# Designing a minibinder against an anti-sigma factor antagonist

The target was an anti-sigma factor antagonist from Alteromonadaceae.

Target sequence, possibly a single domain: MKISTQALPQNELLISIEGEFDALGCQSTKNEWDAISTQDNQLDIVLDLSATTFLDSSGVGAIVFLFKRIRAKRGSMKICGANGQPLELLDLLRVHRAIPITSSLHH

Starting binder sequence: MPSKKEIYEELLEELKEAMKKLEKGEVDINTVFKIFKRIGKDNEHMQDLVKDIEEIDDKDEKGEFIKLAENIGIHMLKQKIKEEEEKQ

This is the structural model for those sequences.
Amino acid sequence: MKISTQALPQNELLISIEGEFDALGCQSTKNEWDAISTQDNQLDIVLDLSATTFLDSSGVGAIVFLFKRIRAKRGSMKICGANGQPLELLDLLRVHRAIPITSSLHH
Amino acid sequence: MPSKKEIYEELLEELKEAMKKLEKGEVDINTVFKIFKRIGKDNEHMQDLVKDIEEIDDKDEKGEFIKLAENIGIHMLKQKIKEEEEKQ
């Protein structure tokens, strides 16, 4: 699992997840994820799952953890680009009821 | 002694019943949190989610995240049951 970040206009942060967003991926990137979750510089988060090949309940837990930290700072977060198995799991768990999910970066 | 599969199945039914009772006001929310903690005993993100939900002040927001935790917990238990069925 590889995490990439890119600052976008208007203090938006694009976070891209490549590979398997699972228990092992979460454990191997824990320090980086925690740093993103505690930063105060960009409070409008776009989580891009377009390169995410697998998602499990640990990955969903990490996503919700980030969302709550951002919401506590009066920021916003949305998920974009999810497809295949990751999208199916997000739909099964009805994550869209708590966190906005879009097919692309727009809207 | 119950099998691992039977333990997971009992916990799944316990969660479903507790959630129904919570919606009817028949149990307090701590009953459900205890079940979530048992489901997520070895899952750090589930433990963090439950802890964060306990700290939410807004009733509607807390309710949304409790429902999300239920969905995650059900999925985790169903996966564990499937894994035990594959160990013939």
């Amino acid at each position: 699992m590889k995490i990439s970040t890119q600052a976008l206009p208007q203090n938006e942060l694009l976070i891209s997840i490549e590979g398997e967003f699972d228990a092992l991926g979460c454990q191997s990137t824990k320090n980086e994820w925690d740093a993103i979750s505690t930063q105060d510089n960009q409070l409008d988060i776009v989580l891009d799952l377009s390169a995410t090949t697998f998602l499990d309940s640990s990955g969903v837990g990490a996503i919700v953890f980030l969302f709550k930290r951002i919401r506590a700072k009066r920021g916003s977060m949305k998920i974009c680009g999810a497809n295949g198995q990751p999208l199916e799991l997000l739909d099964l768990l009805r994550v869209h009821r708590a966190i906005p999910i879009t097919s692309s970066l727009h809207h | 002694m119950p099998s691992k599969k039977e333990i997971y199945e009992e916990l799944l039914e316990e969660l479903k019943e507790a959630m129904k009772k919570l919606e009817k006001g028949e149990v307090d929310i701590n009953t459900v949190f205890k079940i979530f903690k048992r489901i997520g005993k070895d899952n750090e993100h589930m433990q963090d989610l439950v802890k964060d939900i306990e700290e939410i002040d807004d009733k509607d927001e807390k309710g949304e995240f409790i429902k999300l935790a239920e969905n995650i917990g059900i999925h985790m238990l169903k996966q564990k049951i499937k894994e035990e069925e594959e160990k013939q």

All structures and outcomes described here were predicted by computation, and none was measured.

## Binder helices 2 and 3

The first variant changed the binder's E to D at position 44, in helix 3. The starting design had no reliable placement on the target, so the contacts of E44 were unknown. The variant brought neither gain nor loss in predicted binding and was set aside. The shorter D44 found no consistent partner.

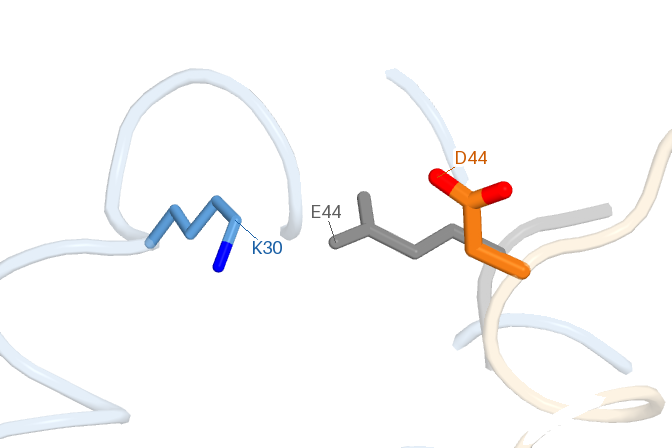
E to D at position 44 is shown with target K30, with the old side chain gray, the new one orange and target residues blue. In every panel, a dashed line is a polar contact in that particular model; only those that persist from model to model count as bonds in the text.

The next replacement was I to R at position 53, also in helix 3 and without known contacts. With arginine, the binder's predicted binding ranked alongside that of the starting design, which was retained. The placement stayed uncertain, leaving no contacts to interpret.

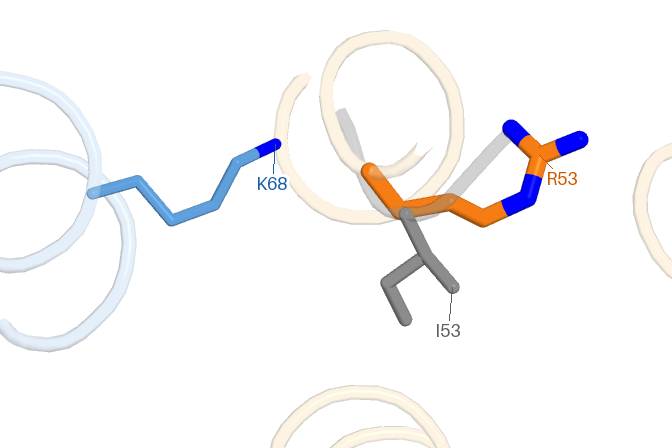
I to R at position 53 is shown with target K68.

K to R at position 37, in helix 2, was then paired with D to Q at position 48, in helix 3. Neither old residue had known contacts. Given this pair, the binder was expected to bind better, and it became the best design so far. Q48 lay against target F65, while R37 made no lasting contact. A longer, neutral side chain may have suited the aromatic ring better than aspartate, although neither replacement was tested alone.

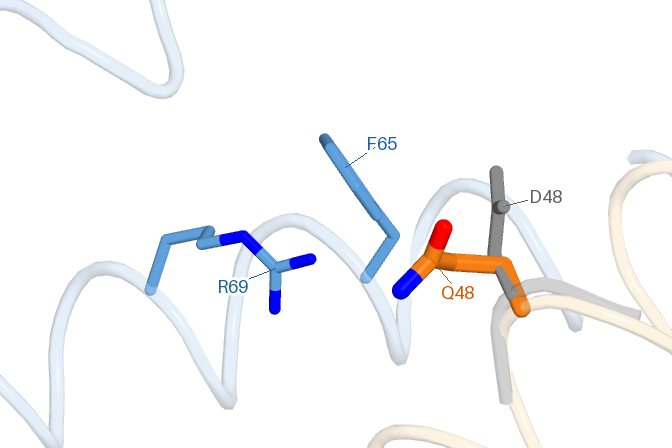
D to Q at position 48 is shown with target F65 and R69.

## Binder helix 4 and the surface around target L93

The following variant combined N to R at position 71 with E to A at position 86, both in helix 4. N71 had touched target L93 and hydrogen-bonded to its backbone, whereas E86 had no regular partner. For predicted binding, the pair was beneficial, and both were carried forward. R71 kept the asparagine's contacts and also reached target R94, while A86 stayed out of contact. Arginine's reach may have outweighed repulsion from nearby target R97. Binder I72 also gained contact with target V60.

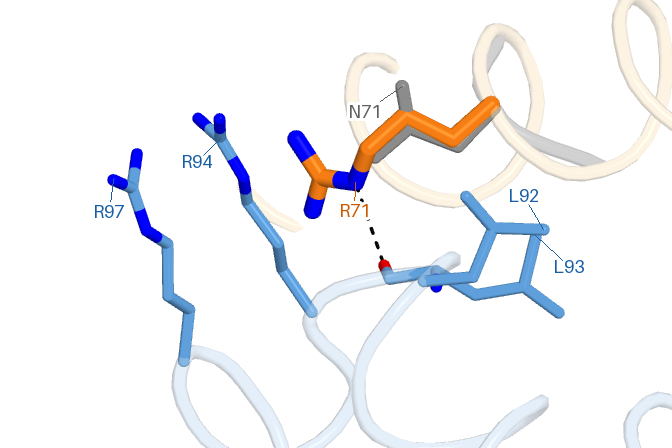
N to R at position 71 is shown with target L92, L93, R94 and R97.

Next came R to K at position 37 and R to N at position 71. R37 had no stable contact, and R71 lay against target L93 and R94. Once these replacements were made, the modelled interaction was undermined, so both arginines stayed. K37 found no partner, and N71 held target L93 but not R94. That loss offered a possible explanation, though position 37 could also have contributed.

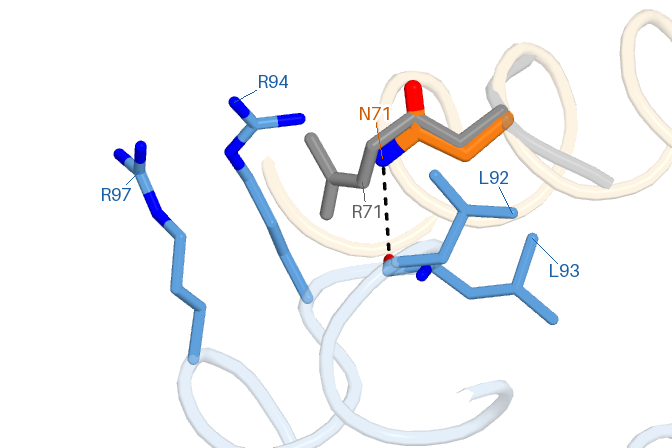
R to N at position 71 is shown with target L92, L93, R94 and R97.

L to W at position 68 enlarged a binder residue that rested on target L93. This variant was predicted to bind far worse and was dropped. The binder could no longer be placed reliably, perhaps because the bulky indole did not fit a space that accommodated leucine.

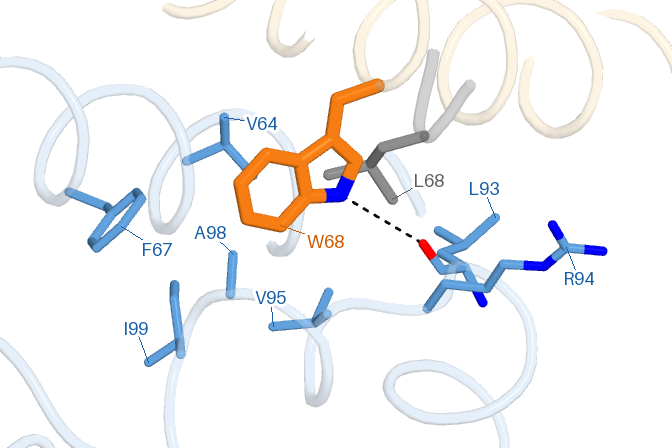
L to W at position 68 is shown with target V64, F67, L93, R94, V95, A98 and I99.

Another variant joined Q to E at position 48 with R to N at position 71. Q48 had contacted target F65, and R71 target L93 and R94. With this pair, the binder ranked below the best design so far in predicted binding, and neither replacement was kept. E48 only grazed target F65, and N71 again lacked the contact with target R94. Reduced packing at either site could have been responsible.

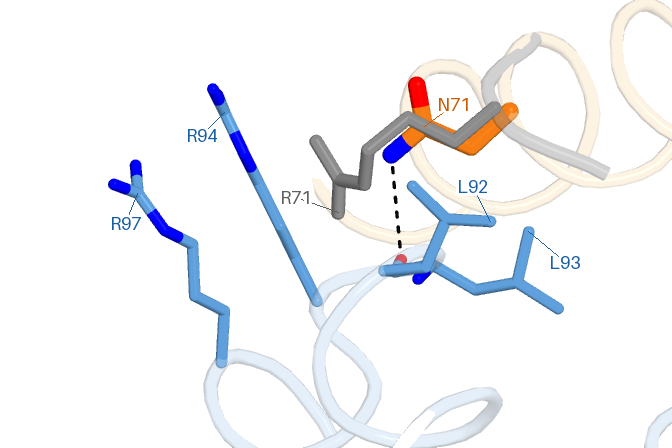
R to N at position 71 is shown with target L92, L93, R94 and R97.

I to N at position 72 was tried with M to R at position 76. I72 had packed against target V60 and L93, and M76 against target S57. Given these replacements, the binder was expected to bind far worse, and both were rejected. No dependable arrangement of the complex remained. Polar or charged groups are costly to bury, which may have mattered at either position.

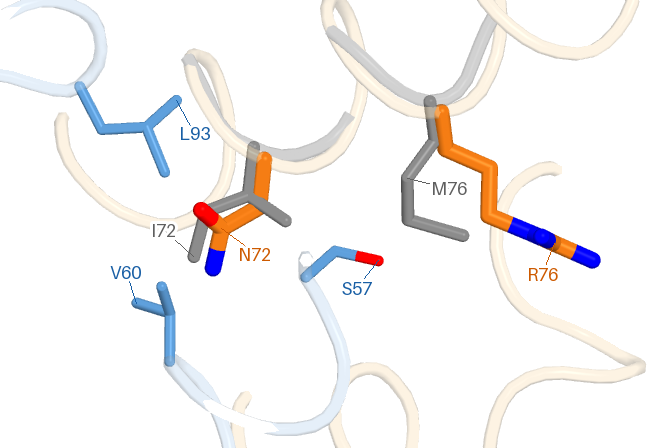
I to N at position 72 and M to R at position 76 are shown with target S57, V60 and L93, with the variant laid onto the earlier design's pose.

## The target surface from D56 to R69

The next variant carried H to L at position 45 and F to I at position 65. Binder H45 had touched target C26, S58, G61 and A62, while binder F65 had touched target V64, F67 and A98. For predicted binding, the combination was strongly detrimental, and it was discarded. The binder's placement became uncertain. The loss of histidine's polar ring, of phenylalanine's broad packing surface, or of both could have been the cause.

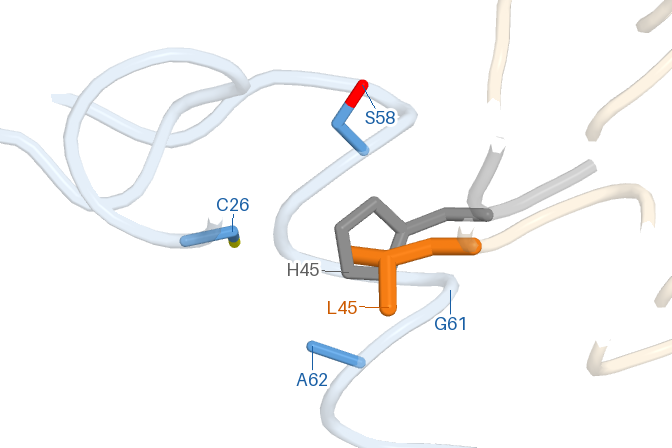
H to L at position 45 is shown with target C26, S58, G61 and A62.

Q to E at position 79 and K to R at position 82 altered helix 4 residues that had no persistent target contacts. Once they were made, the modelled interaction was greatly strengthened, and this became the best design so far. E79 packed against target D56 and S57 and hydrogen-bonded to the backbone and side chain of S57, while R82 remained unengaged.

A carboxylate is a good hydrogen-bond acceptor, which plausibly offset the like charge of target D56, but E79 was not tested alone. Contacts in helix 3 also shifted. Binder E44 formed a salt bridge with target K30, and binder H45 exchanged target C26, S58 and G61 for W33.

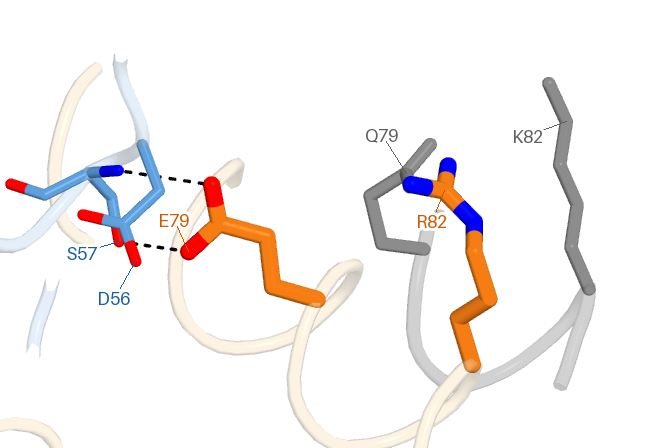
Q to E at position 79 and K to R at position 82 are shown with target D56 and S57.

H to W at position 45 was then combined with M to Y at position 76. H45 had contacted target W33, A62 and F65 and hydrogen-bonded to target D34, while M76 lay on target S57. The variant was predicted to bind worse and was dropped. W45 added packing against target C26 and K30 but lost the bond to D34. Y76 still touched target S57 and bonded to it through the backbone, and binder M46 and H75 also reached that serine. The lost bond may have mattered more than these additions, although the tyrosine's effect was not separated.

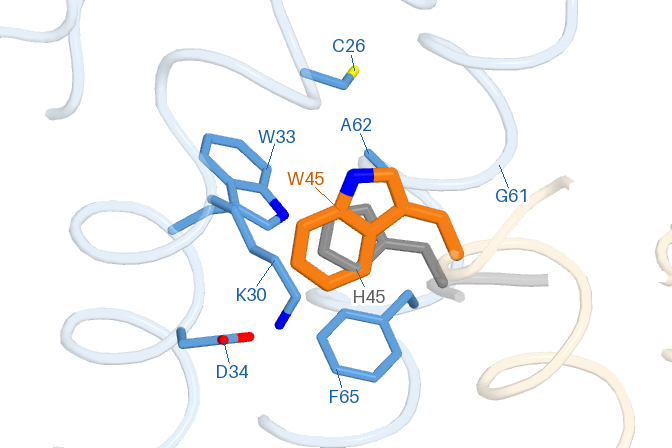
H to W at position 45 is shown with target C26, K30, W33, D34, G61, A62 and F65.

L to V at position 49 shortened a binder side chain that touched target V64 and K68. With valine, the binder ranked above the best design so far in predicted binding and took its place. V49 sat against target V64 and F65. Binder E64 gained a salt bridge with target R97, binder L68 traded target V64 for V95, and binder I56 left target K68. The smaller residue may have let the helices settle more favorably.

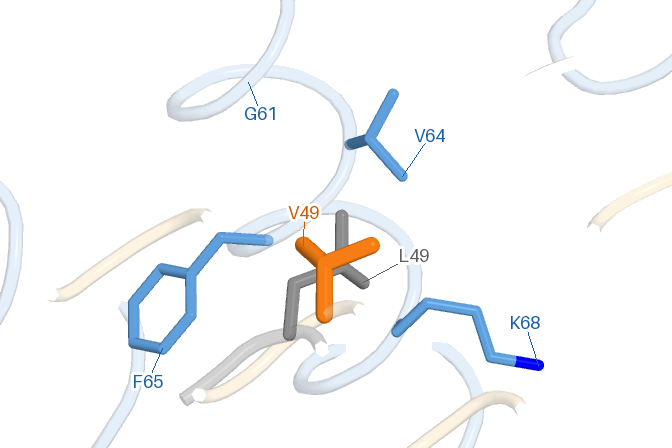
L to V at position 49 is shown with target G61, V64, F65 and K68.

D to E at position 52 lengthened a binder residue that touched target K68 and formed a salt bridge with target R69. Given glutamate, the binder was expected to bind worse, so aspartate stayed. E52 kept the packing but lost the salt bridge, suggesting that length mattered as well as charge. The links from binder E64 to target R97 and from binder L68 to target V95 also disappeared, though binder M76 gained a backbone hydrogen bond to target S57.

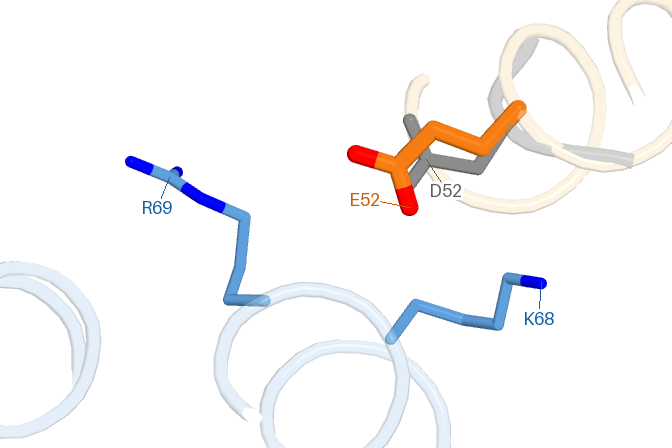
D to E at position 52 is shown with target K68 and R69.

## The polar rim and neighboring packing sites

Q to M at position 48 was paired with E to P at position 79. Q48 had touched target F65 and by now hydrogen-bonded to target R69, while E79 engaged target D56 and S57. For predicted binding, the pair was severely detrimental, and it was rejected. M48 retained only the packing, and P79 held no contact. Binder N43 lost its hydrogen bond to target S58, although binder L68 regained target L93. The missing hydrogen bonds probably contributed, and proline may also have disturbed helix 4.

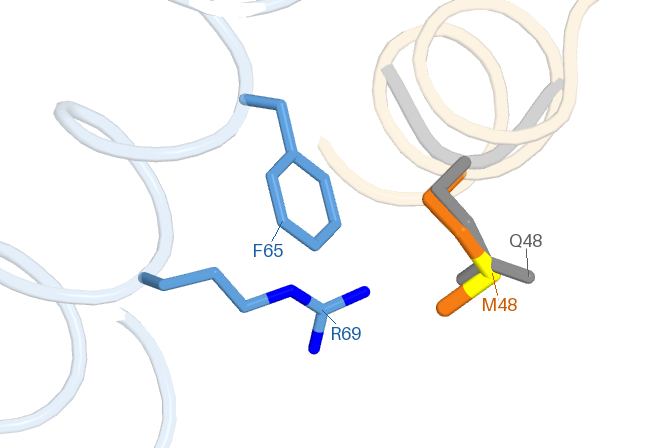
Q to M at position 48 is shown with target F65 and R69.

Another variant combined E to D at position 44 with V to L at position 49. E44 had formed a salt bridge with target K30, and V49 had touched target V64 and F65. Once both were made, the modelled interaction was preserved at about the same strength, and the best design so far stood.

D44 kept the salt bridge but approached the like charge of target D34. L49 added target K68, and binder I56, L68 and I72 gained packing. However, binder E61 and E64 lost their salt bridges to target K68 and R97, and binder F65 left target A98. These changes may have cancelled out, and valine's earlier advantage may have depended on its neighbors.

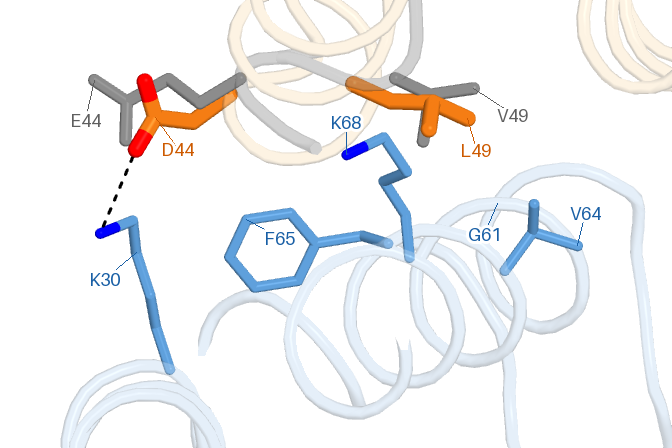
V to L at position 49 and E to D at position 44 are shown with target K30, G61, V64, F65 and K68.

N to K at position 30, in binder helix 2, was tried with R to N at position 71. N30 had no regular partner, and R71 still contacted target L93 and R94. With this pair, the binder ranked alongside the best design so far in predicted binding, and neither was adopted. The new lysine made no lasting contact, N71 held only target L93, and binder E64 lost its salt bridge. The contacts did not explain the tie, but arginine at position 71 appeared dispensable in this setting.

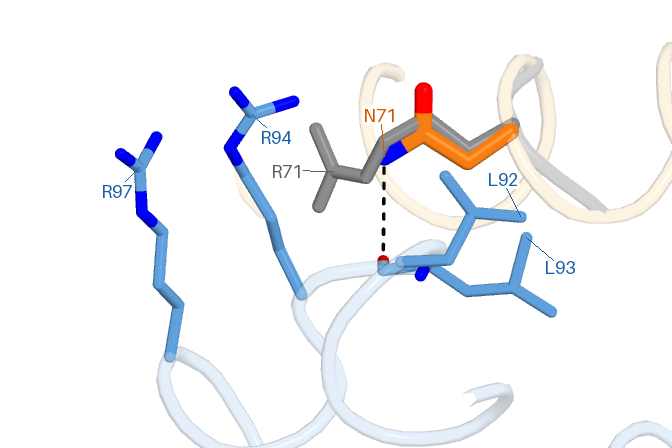
R to N at position 71 is shown with target L92, L93, R94 and R97.

Q to E at position 48 was next combined with H to L at position 75. Q48 had engaged target F65 and R69, and H75 had rested on target L89 and L93. Given these replacements, the binder was expected to bind about as well as before, so the best design so far remained. E48 kept target F65 and formed a salt bridge with target R69. L75 added target S57, and binder I56 reached target K68. These gains may have been offset as binder N43 lost its bond to target S58 and binder E79 its packing against target D56.

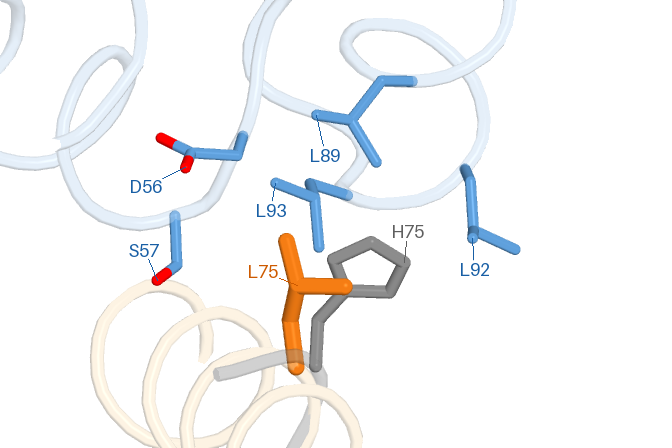
H to L at position 75 is shown with target D56, S57, L89, L92 and L93.

## The whole interface

The best design overall was predicted to bind far better than the start, with a confidently modelled interface. Its new residues were R37, Q48, V49, R71, E79, R82 and A86.

Final binder sequence: MPSKKEIYEELLEELKEAMKKLEKGEVDINTVFKIFRRIGKDNEHMQQVVKDIEEIDDKDEKGEFIKLAERIGIHMLKEKIREEEAKQ

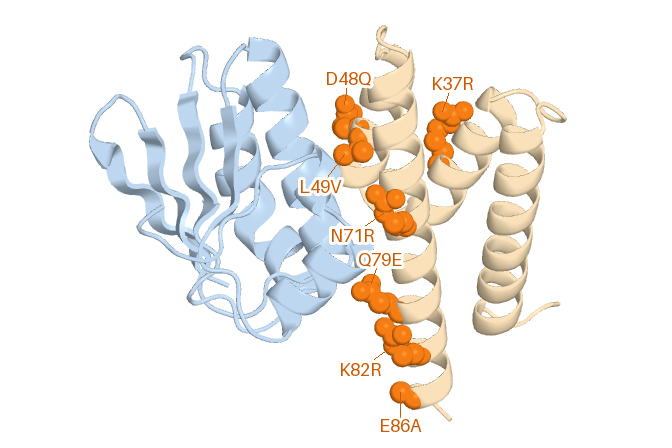
The final complex is shown with the target pale blue, the binder pale orange and side chains that differ from the start as orange spheres.

The predictions favored a binder whose helices 3 and 4 covered the target's nonpolar surface. Binder V49 supplied a compact aliphatic group against target V64 and F65, and binder F65 an aromatic ring against target V64, F67, K68 and A98. Medium-sized hydrophobic residues at binder positions 68, 72 and 76 met target V95, V60 and S57, respectively. Position 75 accepted histidine or, in one pairing, leucine.

Around this core, the predictions favored polar side chains of suitable reach: histidine at position 45 for target D34, aspartate at 52 for target R69, and glutamate at 79 for target S57. Acidic residues at positions 44, 61 and 64 paired with target K30, K68 and R97. Glutamine at 48 and arginine at 71 were favored less firmly, since glutamate and asparagine were tolerated in some combinations.

The clearest choices to avoid were tryptophan at position 68 and glutamate at 52, each of which lowered predicted binding alone. On the weaker evidence of paired replacements, the predictions also disfavored leucine at 45 with isoleucine at 65, tryptophan at 45 with tyrosine at 76, asparagine at 72 with arginine at 76, and methionine at 48 with proline at 79.